Designing an antibody Fv against an archaeal PepSY domain-containing protein

Target: MEAEEALDKAIEFLEKRAGYYFHRLESISLKEGVWIIRFDVGIFAKEVVEVRIDDKTGRVIGFGKISRGA

Starting Fv: VH: QVKLVQSGAEVKKPGASVKVSCKASGYGFNKYEFAWVRQAPGQGLEWIGEIIPRFGIINYAQKFQGRATMTADTSTSTVYMELSSLRSEDTAVYYCARSKIGLGFYTVWGQGTTVTVSS VL: DIQMTQSPSSLSASVGDRVTITCQASQDIYGNLNWYQQKPGKAPKLLIYYTSFLLSGVPSRFSGSGSGTDYTFTISSLQPEDIATYYCQQPSSNSSTFGGGTKVEIK

Predicted starting complex, target first:
Amino acid sequence: MEAEEALDKAIEFLEKRAGYYFHRLESISLKEGVWIIRFDVGIFAKEVVEVRIDDKTGRVIGFGKISRGA
Amino acid sequence: QVKLVQSGAEVKKPGASVKVSCKASGYGFNKYEFAWVRQAPGQGLEWIGEIIPRFGIINYAQKFQGRATMTADTSTSTVYMELSSLRSEDTAVYYCARSKIGLGFYTVWGQGTTVTVSS
Amino acid sequence: DIQMTQSPSSLSASVGDRVTITCQASQDIYGNLNWYQQKPGKAPKLLIYYTSFLLSGVPSRFSGSGSGTDYTFTISSLQPEDIATYYCQQPSSNSSTFGGGTKVEIK
């Protein structure tokens, strides 16, 4: 899938499933068939989350917080 | 099919203010951030600032802090940029541009508004 | 504000030539750098975002690379329709900046 489509799916997941309405792109990469996309979702303090999307299916296959104090 | 339609050309005297509008077509106005970028004749692109209407977030480039004012009207899907204390150096084409919130790359641009500041 | 130094300011090349444009940031921008094309009398058009991802519909002869402070835009085989001015941009929620532009001409 294209990077643009992966970004759209990740943003949709953040807003509709994870409840993060504010998000700022931190990084995007494709590693071994998996899109790894990180967002800052914090309004007051930085809070980075990662969304993992399968390149073939377009499904979100992982989600979690990365670190706050880095 | 998404369009950003800007207000018409303006001619102003030094010391005046100008307010440029940018109307977004289509649904989902609150899913986007909007930027203002200007280009003086024969010169490069200069970012003025951005507004994220959904969250009420506004950021200005340091050069324009105190002179630029950005606002949005969600009911009309319109963003505005007002520049005060105009000088001849403010003569430029003023563009609005749109990005999905948080991405910072502008996939849709307005047609530009020419502002001429002359005595 | 982050300063973006783009070079060269202009270049001439023949159809089929490889064209390379560089941007240098005054500090690390962590890959967050975009490239735009602007033809005379028109608004800029996004080509590349986040260093190297082509926007849908952009020809594959365009590419981007780089890291840290140093970024490169390449046209692998210059075509007549690529006559334009090209700009890099670092996006920041506090202050985005564009490079000075590179005017590309066919000789």
């Amino acid at each position: 899938m294209e990077a643009e489509e992966a970004l759209d799916k990740a943003i949709e997941f953040l807003e509709k499933r994870a409840g993060y309405y504010f998000h700022r792109l931190e990084s995007i990469s494709l590693k071994e068939g998996v899109w790894i996309i990180r967002f800052d979702v914090g309004i007051f303090a930085k809070e980075v989350v990662e969304v993992r999307i399968d390149d073939k299916t377009g499904r979100v296959i992982g989600f979690g917080k990365i670190s706050r104090g880095a | 099919q998404v369009k950003l339609v800007q207000s018409g050309a303006e001619v102003k005297k030094p010391g005046a203010s100008v307010k440029v509008s940018c109307k977004a077509s289509g649904y989902g106005f609150n899913k986007y951030e909007f930027a203002w970028v200007r280009q003086a004749p024969g010169q490069g692109l200069e970012w003025i600032g951005e507004i994220i209407p959904r969250f009420g977030i506004i950021n200005y480039a340091q050069k324009f802090q105190g002179r630029a004012t950005m606002t949005a009207d969600t009911s009309t899907s319109t963003v505005y940029m007002e520049l005060s204390s105009l000088r001849s150096e403010d003569t430029a084409v003023y563009y609005c541009a749109r990005s999905k919130i948080g991405l910072g790359f502008y996939t849709v641009w307005g047609q530009g508004t020419t502002v001429t500041v002359s005595s | 504000d982050i300063q973006m130094t783009q070079s060269p300011s202009s270049l001439s090349a023949s159809v089929g030539d490889r064209v390379t444009i560089t941007c240098q940031a005054s500090q690390d921008i962590y890959g967050n750098l975009n490239w735009y094309q602007q033809k005379p009398g028109k608004a800029p058009k996004l080509l590349i975002y986040y260093t190297s991802f082509l926007l849908s519909g952009v020809p594959s002869r365009f590419s981007g690379s780089g890291s840290g402070t140093d970024y490169t835009f390449t046209i692998s085989s210059l075509q007549p329709e690529d006559i334009a001015t090209y700009y890099c941009q670092q996006p920041s929620s506090n202050s985005s900046t564009f490079g000075g532009g590179t005017k590309v001409e066919i000789k």

The site spans helical residues (Ala3, Glu4, Leu7, Ile11, Glu15), strand residues (Arg24 to Ile28, Trp35) and loop residues (Tyr21 to His23, Ile43). Binder residues are marked VH or VL and numbered sequentially along each chain; unmarked residues are the target's. All structures and binding outcomes here are predicted rather than measured. Each variant is built on the baseline, the best design so far.

Problem 1. VH Phe55 rests on Tyr21 and Phe22, and VH Ile101 grazes His23. What does VH p.Phe55Ile/p.Ile101Ser do?

Solution. Predicted binding is essentially unchanged, so the baseline stays. Isoleucine meets both rings, suggesting that an aliphatic group can serve here, and VH Ser101 makes a backbone hydrogen bond with His23.

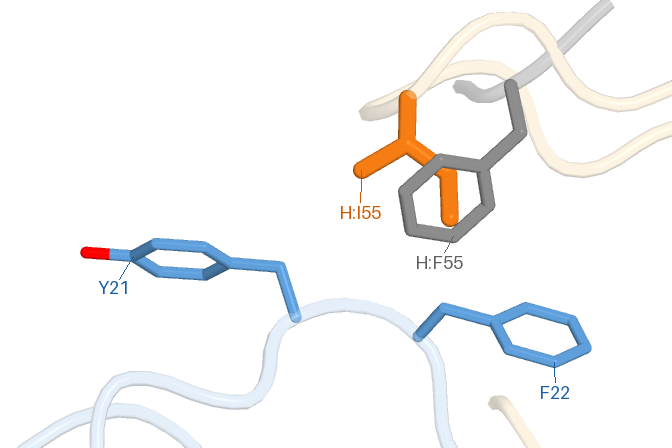
VH p.Phe55Ile, with the old side chain gray, the new one orange, and target Tyr21 and Phe22 blue. Dashes in these pictures mark polar contacts in a single prediction; a bond that most other predictions lack is treated as absent in the text.

Problem 2. VH Phe55 touches Tyr21 and Phe22; VH Leu103, Ile11 and Leu25; VL Tyr49, Ala3 and Glu4; VL Ser93, Arg24. How does VH p.Phe55Ser/p.Leu103Val with VL p.Tyr49Lys/p.Ser93Thr fare?

Solution. Predicted affinity falls, and no reliable pose emerges. Lost hydrophobic surface is a plausible cause.

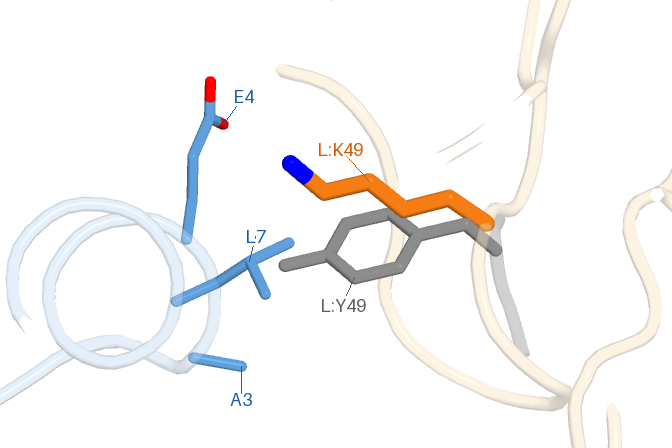
VL p.Tyr49Lys beside target Ala3, Glu4 and Leu7.

Problem 3. VH Gly102 bonds backbone to backbone with Leu25, which VH Leu103 contacts along with Ile11. VL Tyr50 lies along Glu26 to Ile28, and VL Ser93 meets Arg24. What follows from VH p.Gly102Arg/p.Leu103Ala with VL p.Tyr50Phe/p.Ser93Gly?

Solution. The set is expected to hurt. The complex is too uncertain to show why.

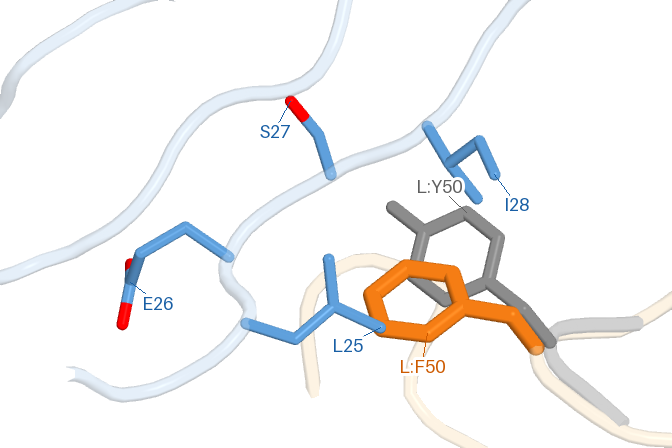
VL p.Tyr50Phe with target Leu25 to Ile28.

Problem 4. VL Asn32 just reaches Leu25, and VL Ser95 has no lasting target contact. What about VL p.Asn32Leu/p.Ser95Pro?

Solution. Predicted binding is improved, and this becomes the baseline. VL Leu32 settles against Leu25 and Glu26, where a nonpolar side chain may fit better than an amide, though the proline could also contribute. Elsewhere, VH Lys100 gains a salt bridge to Glu4, while VH Leu103 leaves Leu25.

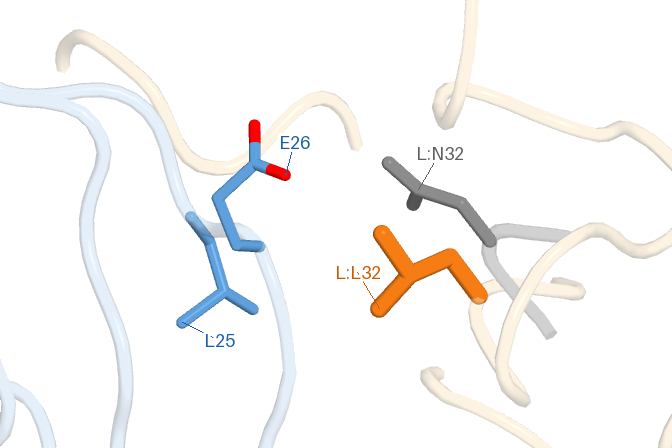
VL p.Asn32Leu with target Leu25 and Glu26.

Problem 5. VH Ile58 lacks a steady target partner, while VH Lys100 pairs with Glu4 and Asp8. What does VH p.Ile58Thr/p.Lys100Arg do?

Solution. Predicted affinity falls sharply. The charge is preserved, and without a dependable pose neither swap can be singled out.

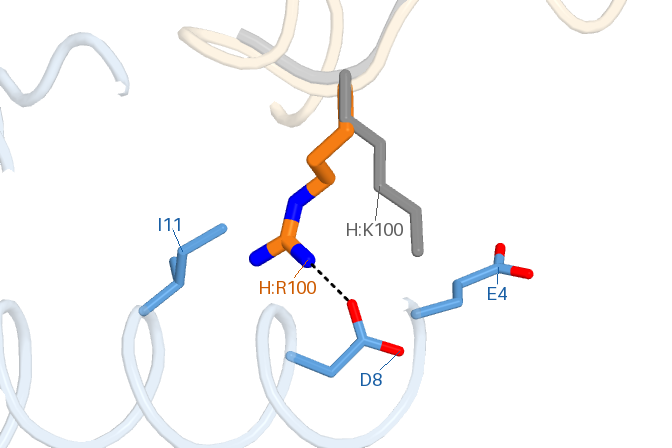
VH p.Lys100Arg near target Glu4, Asp8 and Ile11.

Problem 6. VL Tyr30 brushes Glu26. How does VL p.Tyr30Leu fare?

Solution. Predicted binding holds about level, and the swap is not kept. Leucine also only brushes Glu26, suggesting a peripheral position.

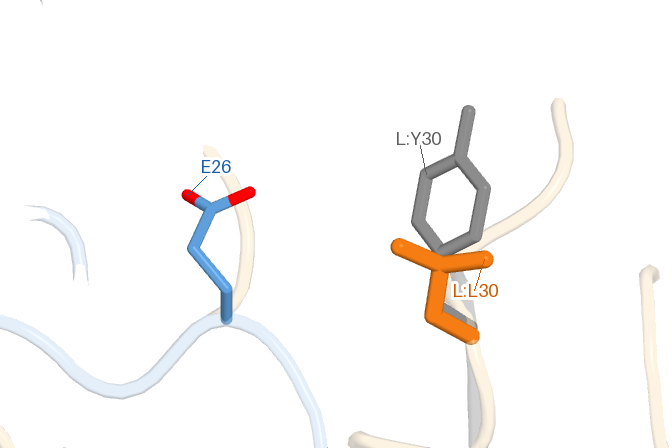
VL p.Tyr30Leu beside target Glu26.

Problem 7. VH Ile101 engages His23; VH Leu103, Leu7 and Ile11; VL Phe53, Ala3 and Trp35; VL Ser93, nothing consistently. What comes of VH p.Ile101Leu/p.Leu103Ile with VL p.Phe53Leu/p.Ser93Tyr?

Solution. Predicted binding is greatly reduced, with no trustworthy placement. The contacting residues all stay hydrophobic, so shape may matter too.

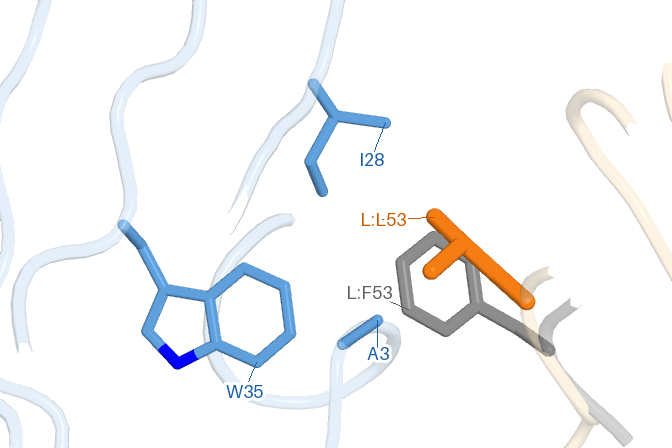
VL p.Phe53Leu with target Ala3, Ile28 and Trp35.

Problem 8. VL Tyr30 skims Glu26. VL Leu32 touches Leu25 and Glu26; VL Tyr49, Ala3 and Glu4; VL Phe53, Ala3 and Trp35. What about VL p.Tyr30Gln/p.Leu32Phe/p.Tyr49Gln/p.Phe53Val?

Solution. These swaps are expected to hurt badly. The pose is unresolved, but removing the rings around Ala3 may contribute.

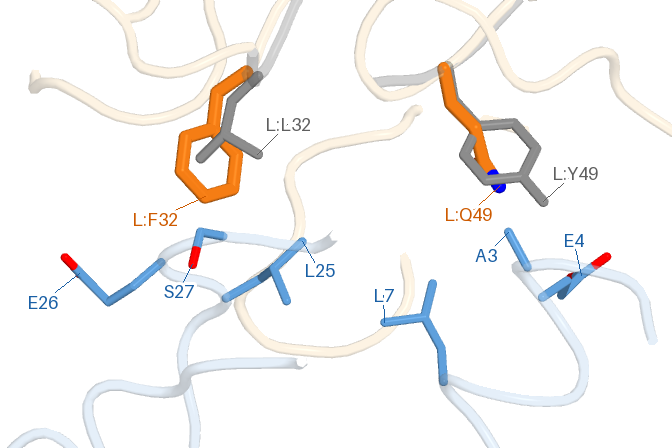
VL p.Leu32Phe/p.Tyr49Gln overlaid on the baseline pose, near target Ala3, Glu4, Leu25 and Glu26.

Problem 9. VH Lys100 pairs with Glu4 and Asp8, and VH Ile101 engages His23. VH Phe105 and VL Gly31 make no persistent target contact. What does VH p.Lys100Arg/p.Ile101Met/p.Phe105Trp with VL p.Gly31Lys do?

Solution. Predicted affinity rises, and all four swaps carry forward. VH Arg100 lies against Ile11 and takes over the Glu15 salt bridge from VH Arg54. VH Trp105 reaches Leu7 and Leu25, VH Met101 makes only glancing contacts, and VL Lys31 makes no steady ones. The larger ring may fill hydrophobic space between helix and strand. Since the same arginine appeared in variant 5, its value may depend on the accompanying swaps.

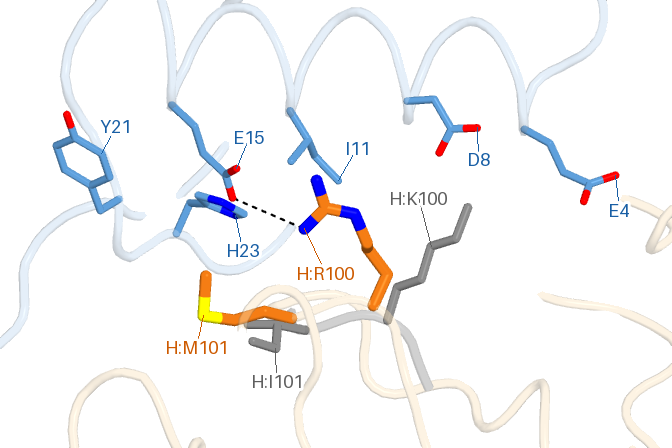
VH p.Lys100Arg/p.Ile101Met among target Glu4, Asp8, Ile11, Glu15 and His23.

Problem 10. VL Tyr49, a framework residue, leans on Glu4 and hydrogen-bonds to its backbone. What follows from VL p.Tyr49Arg?

Solution. Predicted affinity falls steeply, leaving no credible pose. This lone swap suggests that a positive charge near Glu4 cannot replace tyrosine's ring and hydroxyl.

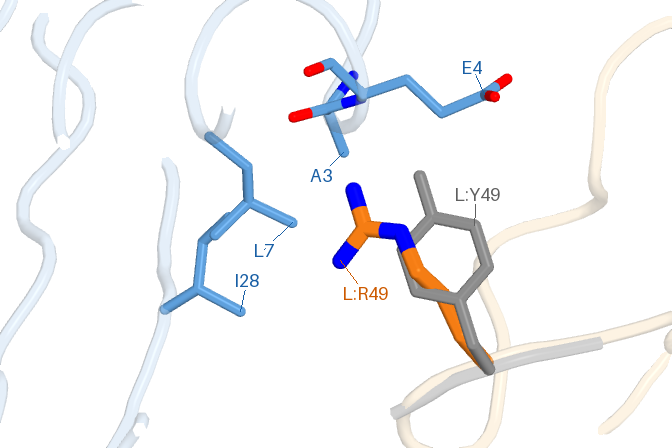
VL p.Tyr49Arg overlaid on the baseline pose, near target Ala3, Glu4, Leu7 and Ile28.

Problem 11. VH Phe55 contacts Tyr21 and Phe22; VL Tyr49, Glu4; VL Phe53, Ala3, Ile28 and Trp35; VL Pro91, nothing steadily. How does VH p.Phe55Tyr with VL p.Tyr49Lys/p.Phe53Tyr/p.Pro91Met fare?

Solution. Predicted binding is much reduced. The new contacts are uncertain, although losing VL Tyr49 could be enough.

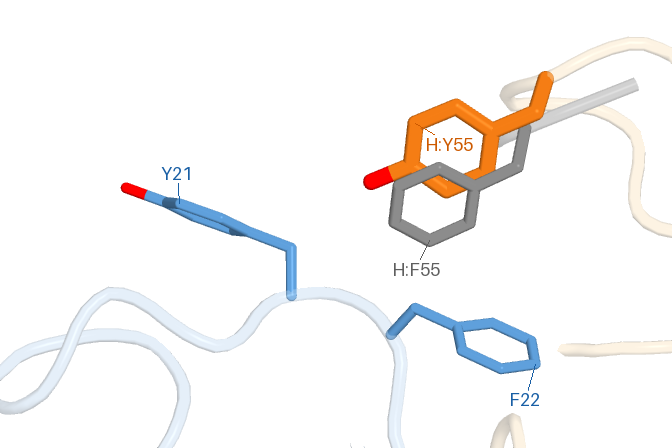
VH p.Phe55Tyr overlaid on the baseline pose, beside target Tyr21 and Phe22.

Problem 12. VH Glu50 forms a salt bridge with Arg24, and VL Tyr49, VL Phe53 and VL Pro91 sit as just described. What about VH p.Glu50Asn with VL p.Tyr49Asn/p.Phe53Ile/p.Pro91Arg?

Solution. A large fall in predicted affinity follows. No clear pose forms, perhaps because aromatic packing and a charge pair are removed together.

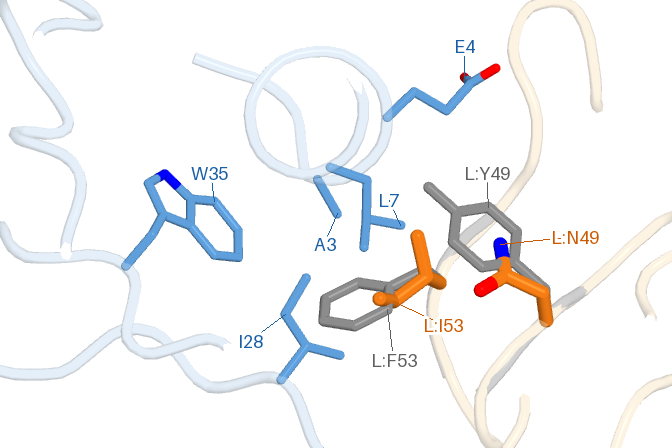
VL p.Tyr49Asn/p.Phe53Ile overlaid on the baseline pose, near target Ala3, Glu4, Ile28 and Trp35.

Problem 13. VH Leu103 nestles against Ile11 and Leu25. What does VH p.Leu103Phe do?

Solution. Predicted binding is about the same, so leucine stays. The ring keeps Ile11 and trades Leu25 for Leu7, suggesting that this patch accepts another large hydrophobe. VH Arg100 shifts its salt bridge from Glu15 to Asp8.

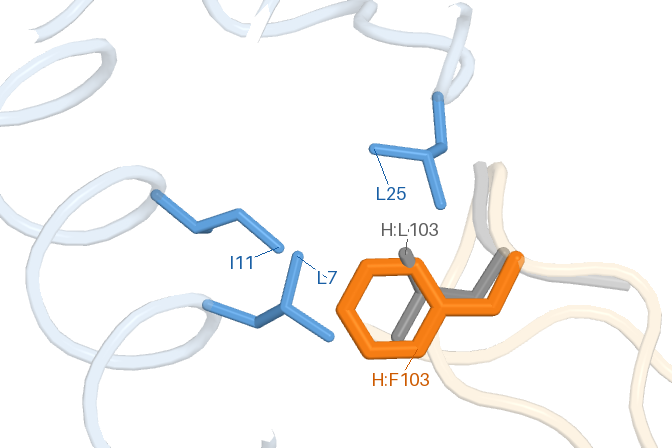
VH p.Leu103Phe with target Leu7, Ile11 and Leu25.

Problem 14. VH Gly102 hydrogen-bonds to the Leu25 backbone, and VL Tyr50 covers Ser27 and Ile28. What comes of VH p.Gly102Leu with VL p.Tyr50Lys?

Solution. The pair is expected to hurt severely, and the Fv cannot be placed reliably. Leucine may obstruct the close backbone approach, or lysine may cover the strand poorly.

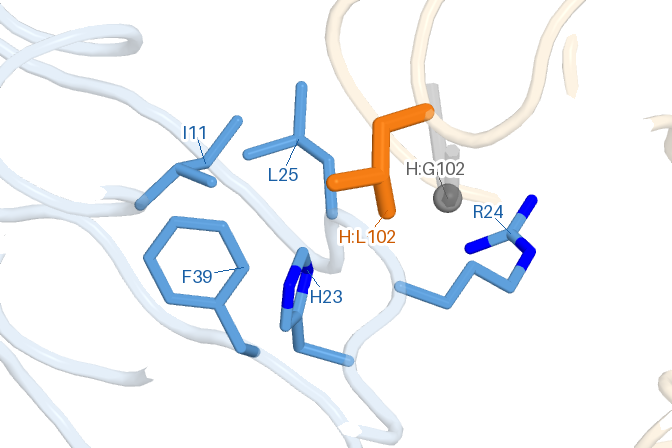
VH p.Gly102Leu near target Ile11, His23, Arg24 and Leu25.

Problem 15. VH Phe55 meets Tyr21 and Phe22; VH Arg100, Ile11 and Glu15; VL Tyr50, Ser27 and Ile28. VL Leu55 grazes Glu4. How does VH p.Phe55Tyr/p.Arg100Lys with VL p.Tyr50Val/p.Leu55Val fare?

Solution. Predicted binding is reduced. VH Tyr55 adds hydrogen bonds to the Tyr21 and Phe22 backbone, and VH Lys100 returns to Glu4 and Asp8. However, VL Val50 holds only Ile28, and VL Tyr49 and VL Phe53 lose some packing, which may outweigh the new bonds.

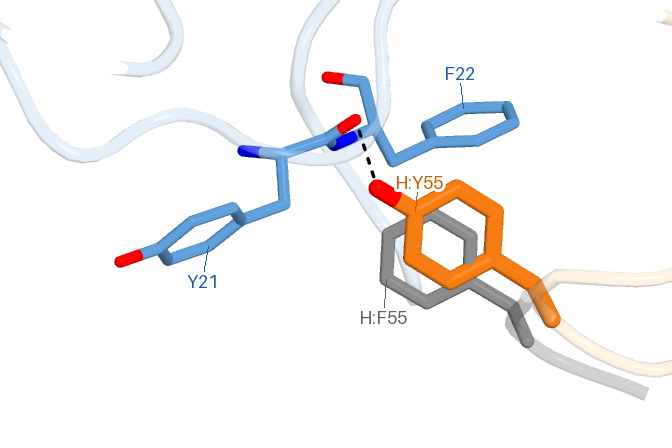
VH p.Phe55Tyr with target Tyr21 and Phe22.

Problem 16. VH Arg54 rests on Tyr21, and VH Met101 skims Glu15, Tyr21 and His23. VL Tyr50 covers Ser27 and Ile28; VL Phe53, Ala3, Ile28 and Trp35. What about VH p.Arg54Met/p.Met101Lys with VL p.Tyr50His/p.Phe53Val?

Solution. Predicted affinity falls a long way. With no firm pose, poorer packing around Ile28 is only a possible explanation.

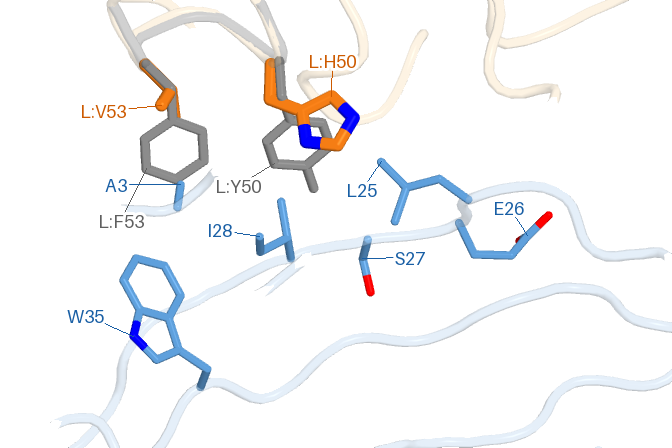
VL p.Tyr50His/p.Phe53Val overlaid on the baseline pose, near target Ala3, Ser27, Ile28 and Trp35.

Problem 17. VL Leu55 lightly contacts Glu4. What does VL p.Leu55Arg do?

Solution. The swap is expected to help and is kept. Arginine makes no stable target contact, and the salt bridge from VH Glu50 to Arg24 disappears, so the contacts do not explain the gain.

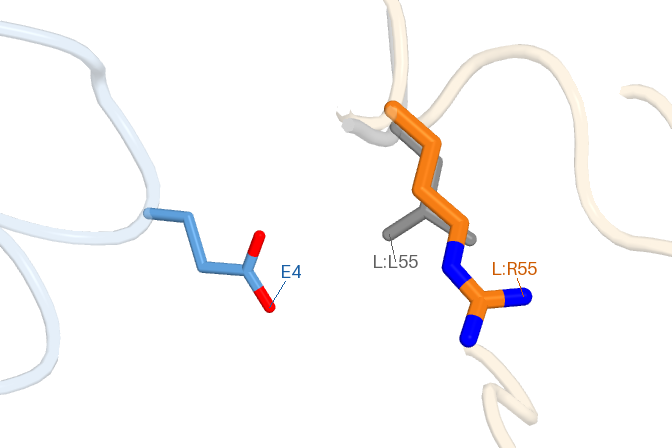
VL p.Leu55Arg near target Glu4.

The best design combines VH p.Lys100Arg/p.Ile101Met/p.Phe105Trp with VL p.Gly31Lys/p.Asn32Leu/p.Leu55Arg/p.Ser95Pro. Its predicted binding is greatly improved over the start, and its interface is modelled with confidence.

Final Fv: VH: QVKLVQSGAEVKKPGASVKVSCKASGYGFNKYEFAWVRQAPGQGLEWIGEIIPRFGIINYAQKFQGRATMTADTSTSTVYMELSSLRSEDTAVYYCARSRMGLGWYTVWGQGTTVTVSS VL: DIQMTQSPSSLSASVGDRVTITCQASQDIYKLLNWYQQKPGKAPKLLIYYTSFLRSGVPSRFSGSGSGTDYTFTISSLQPEDIATYYCQQPSSNPSTFGGGTKVEIK

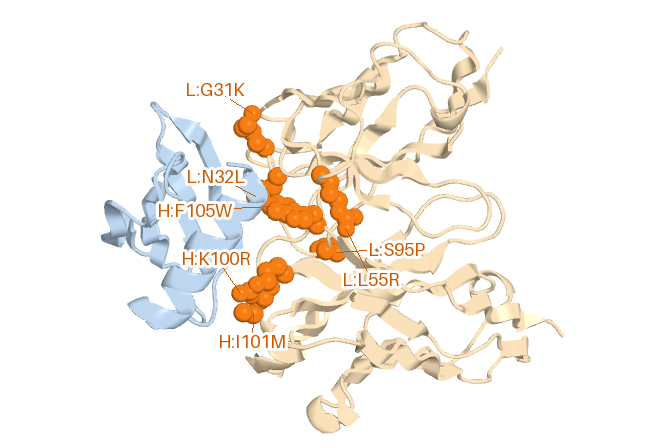
The final complex, with the target pale blue, the binder pale orange and changed side chains as orange spheres.

The predictions favor large hydrophobic side chains over Leu7, Ile11 and Leu25: leucine or phenylalanine at VH 103, and tryptophan at VH 105. Alongside them, VH Arg100 pairs with Glu15, VH Met101 meets His23, and VH Gly102 bonds to the Leu25 backbone. The tryptophan, arginine and methionine arrived together, so their separate worth is unknown. At the edges, the models favor nonpolar residues at VH 55 and VH 57 against the loop holding Tyr21 and Phe22, and the rings of VL Tyr49, VL Tyr50 and VL Phe53 across Ala3, Glu4, Ser27, Ile28 and Trp35. They also favor VL Arg55, and VL Leu32 together with VL Pro95.

The clearest thing to avoid is replacing VL Tyr49. Predicted binding also falls in every variant that replaces VH Gly102, VL Tyr50 or VL Phe53, or puts a small or beta-branched residue at VH 103, although those warnings rest on combined swaps.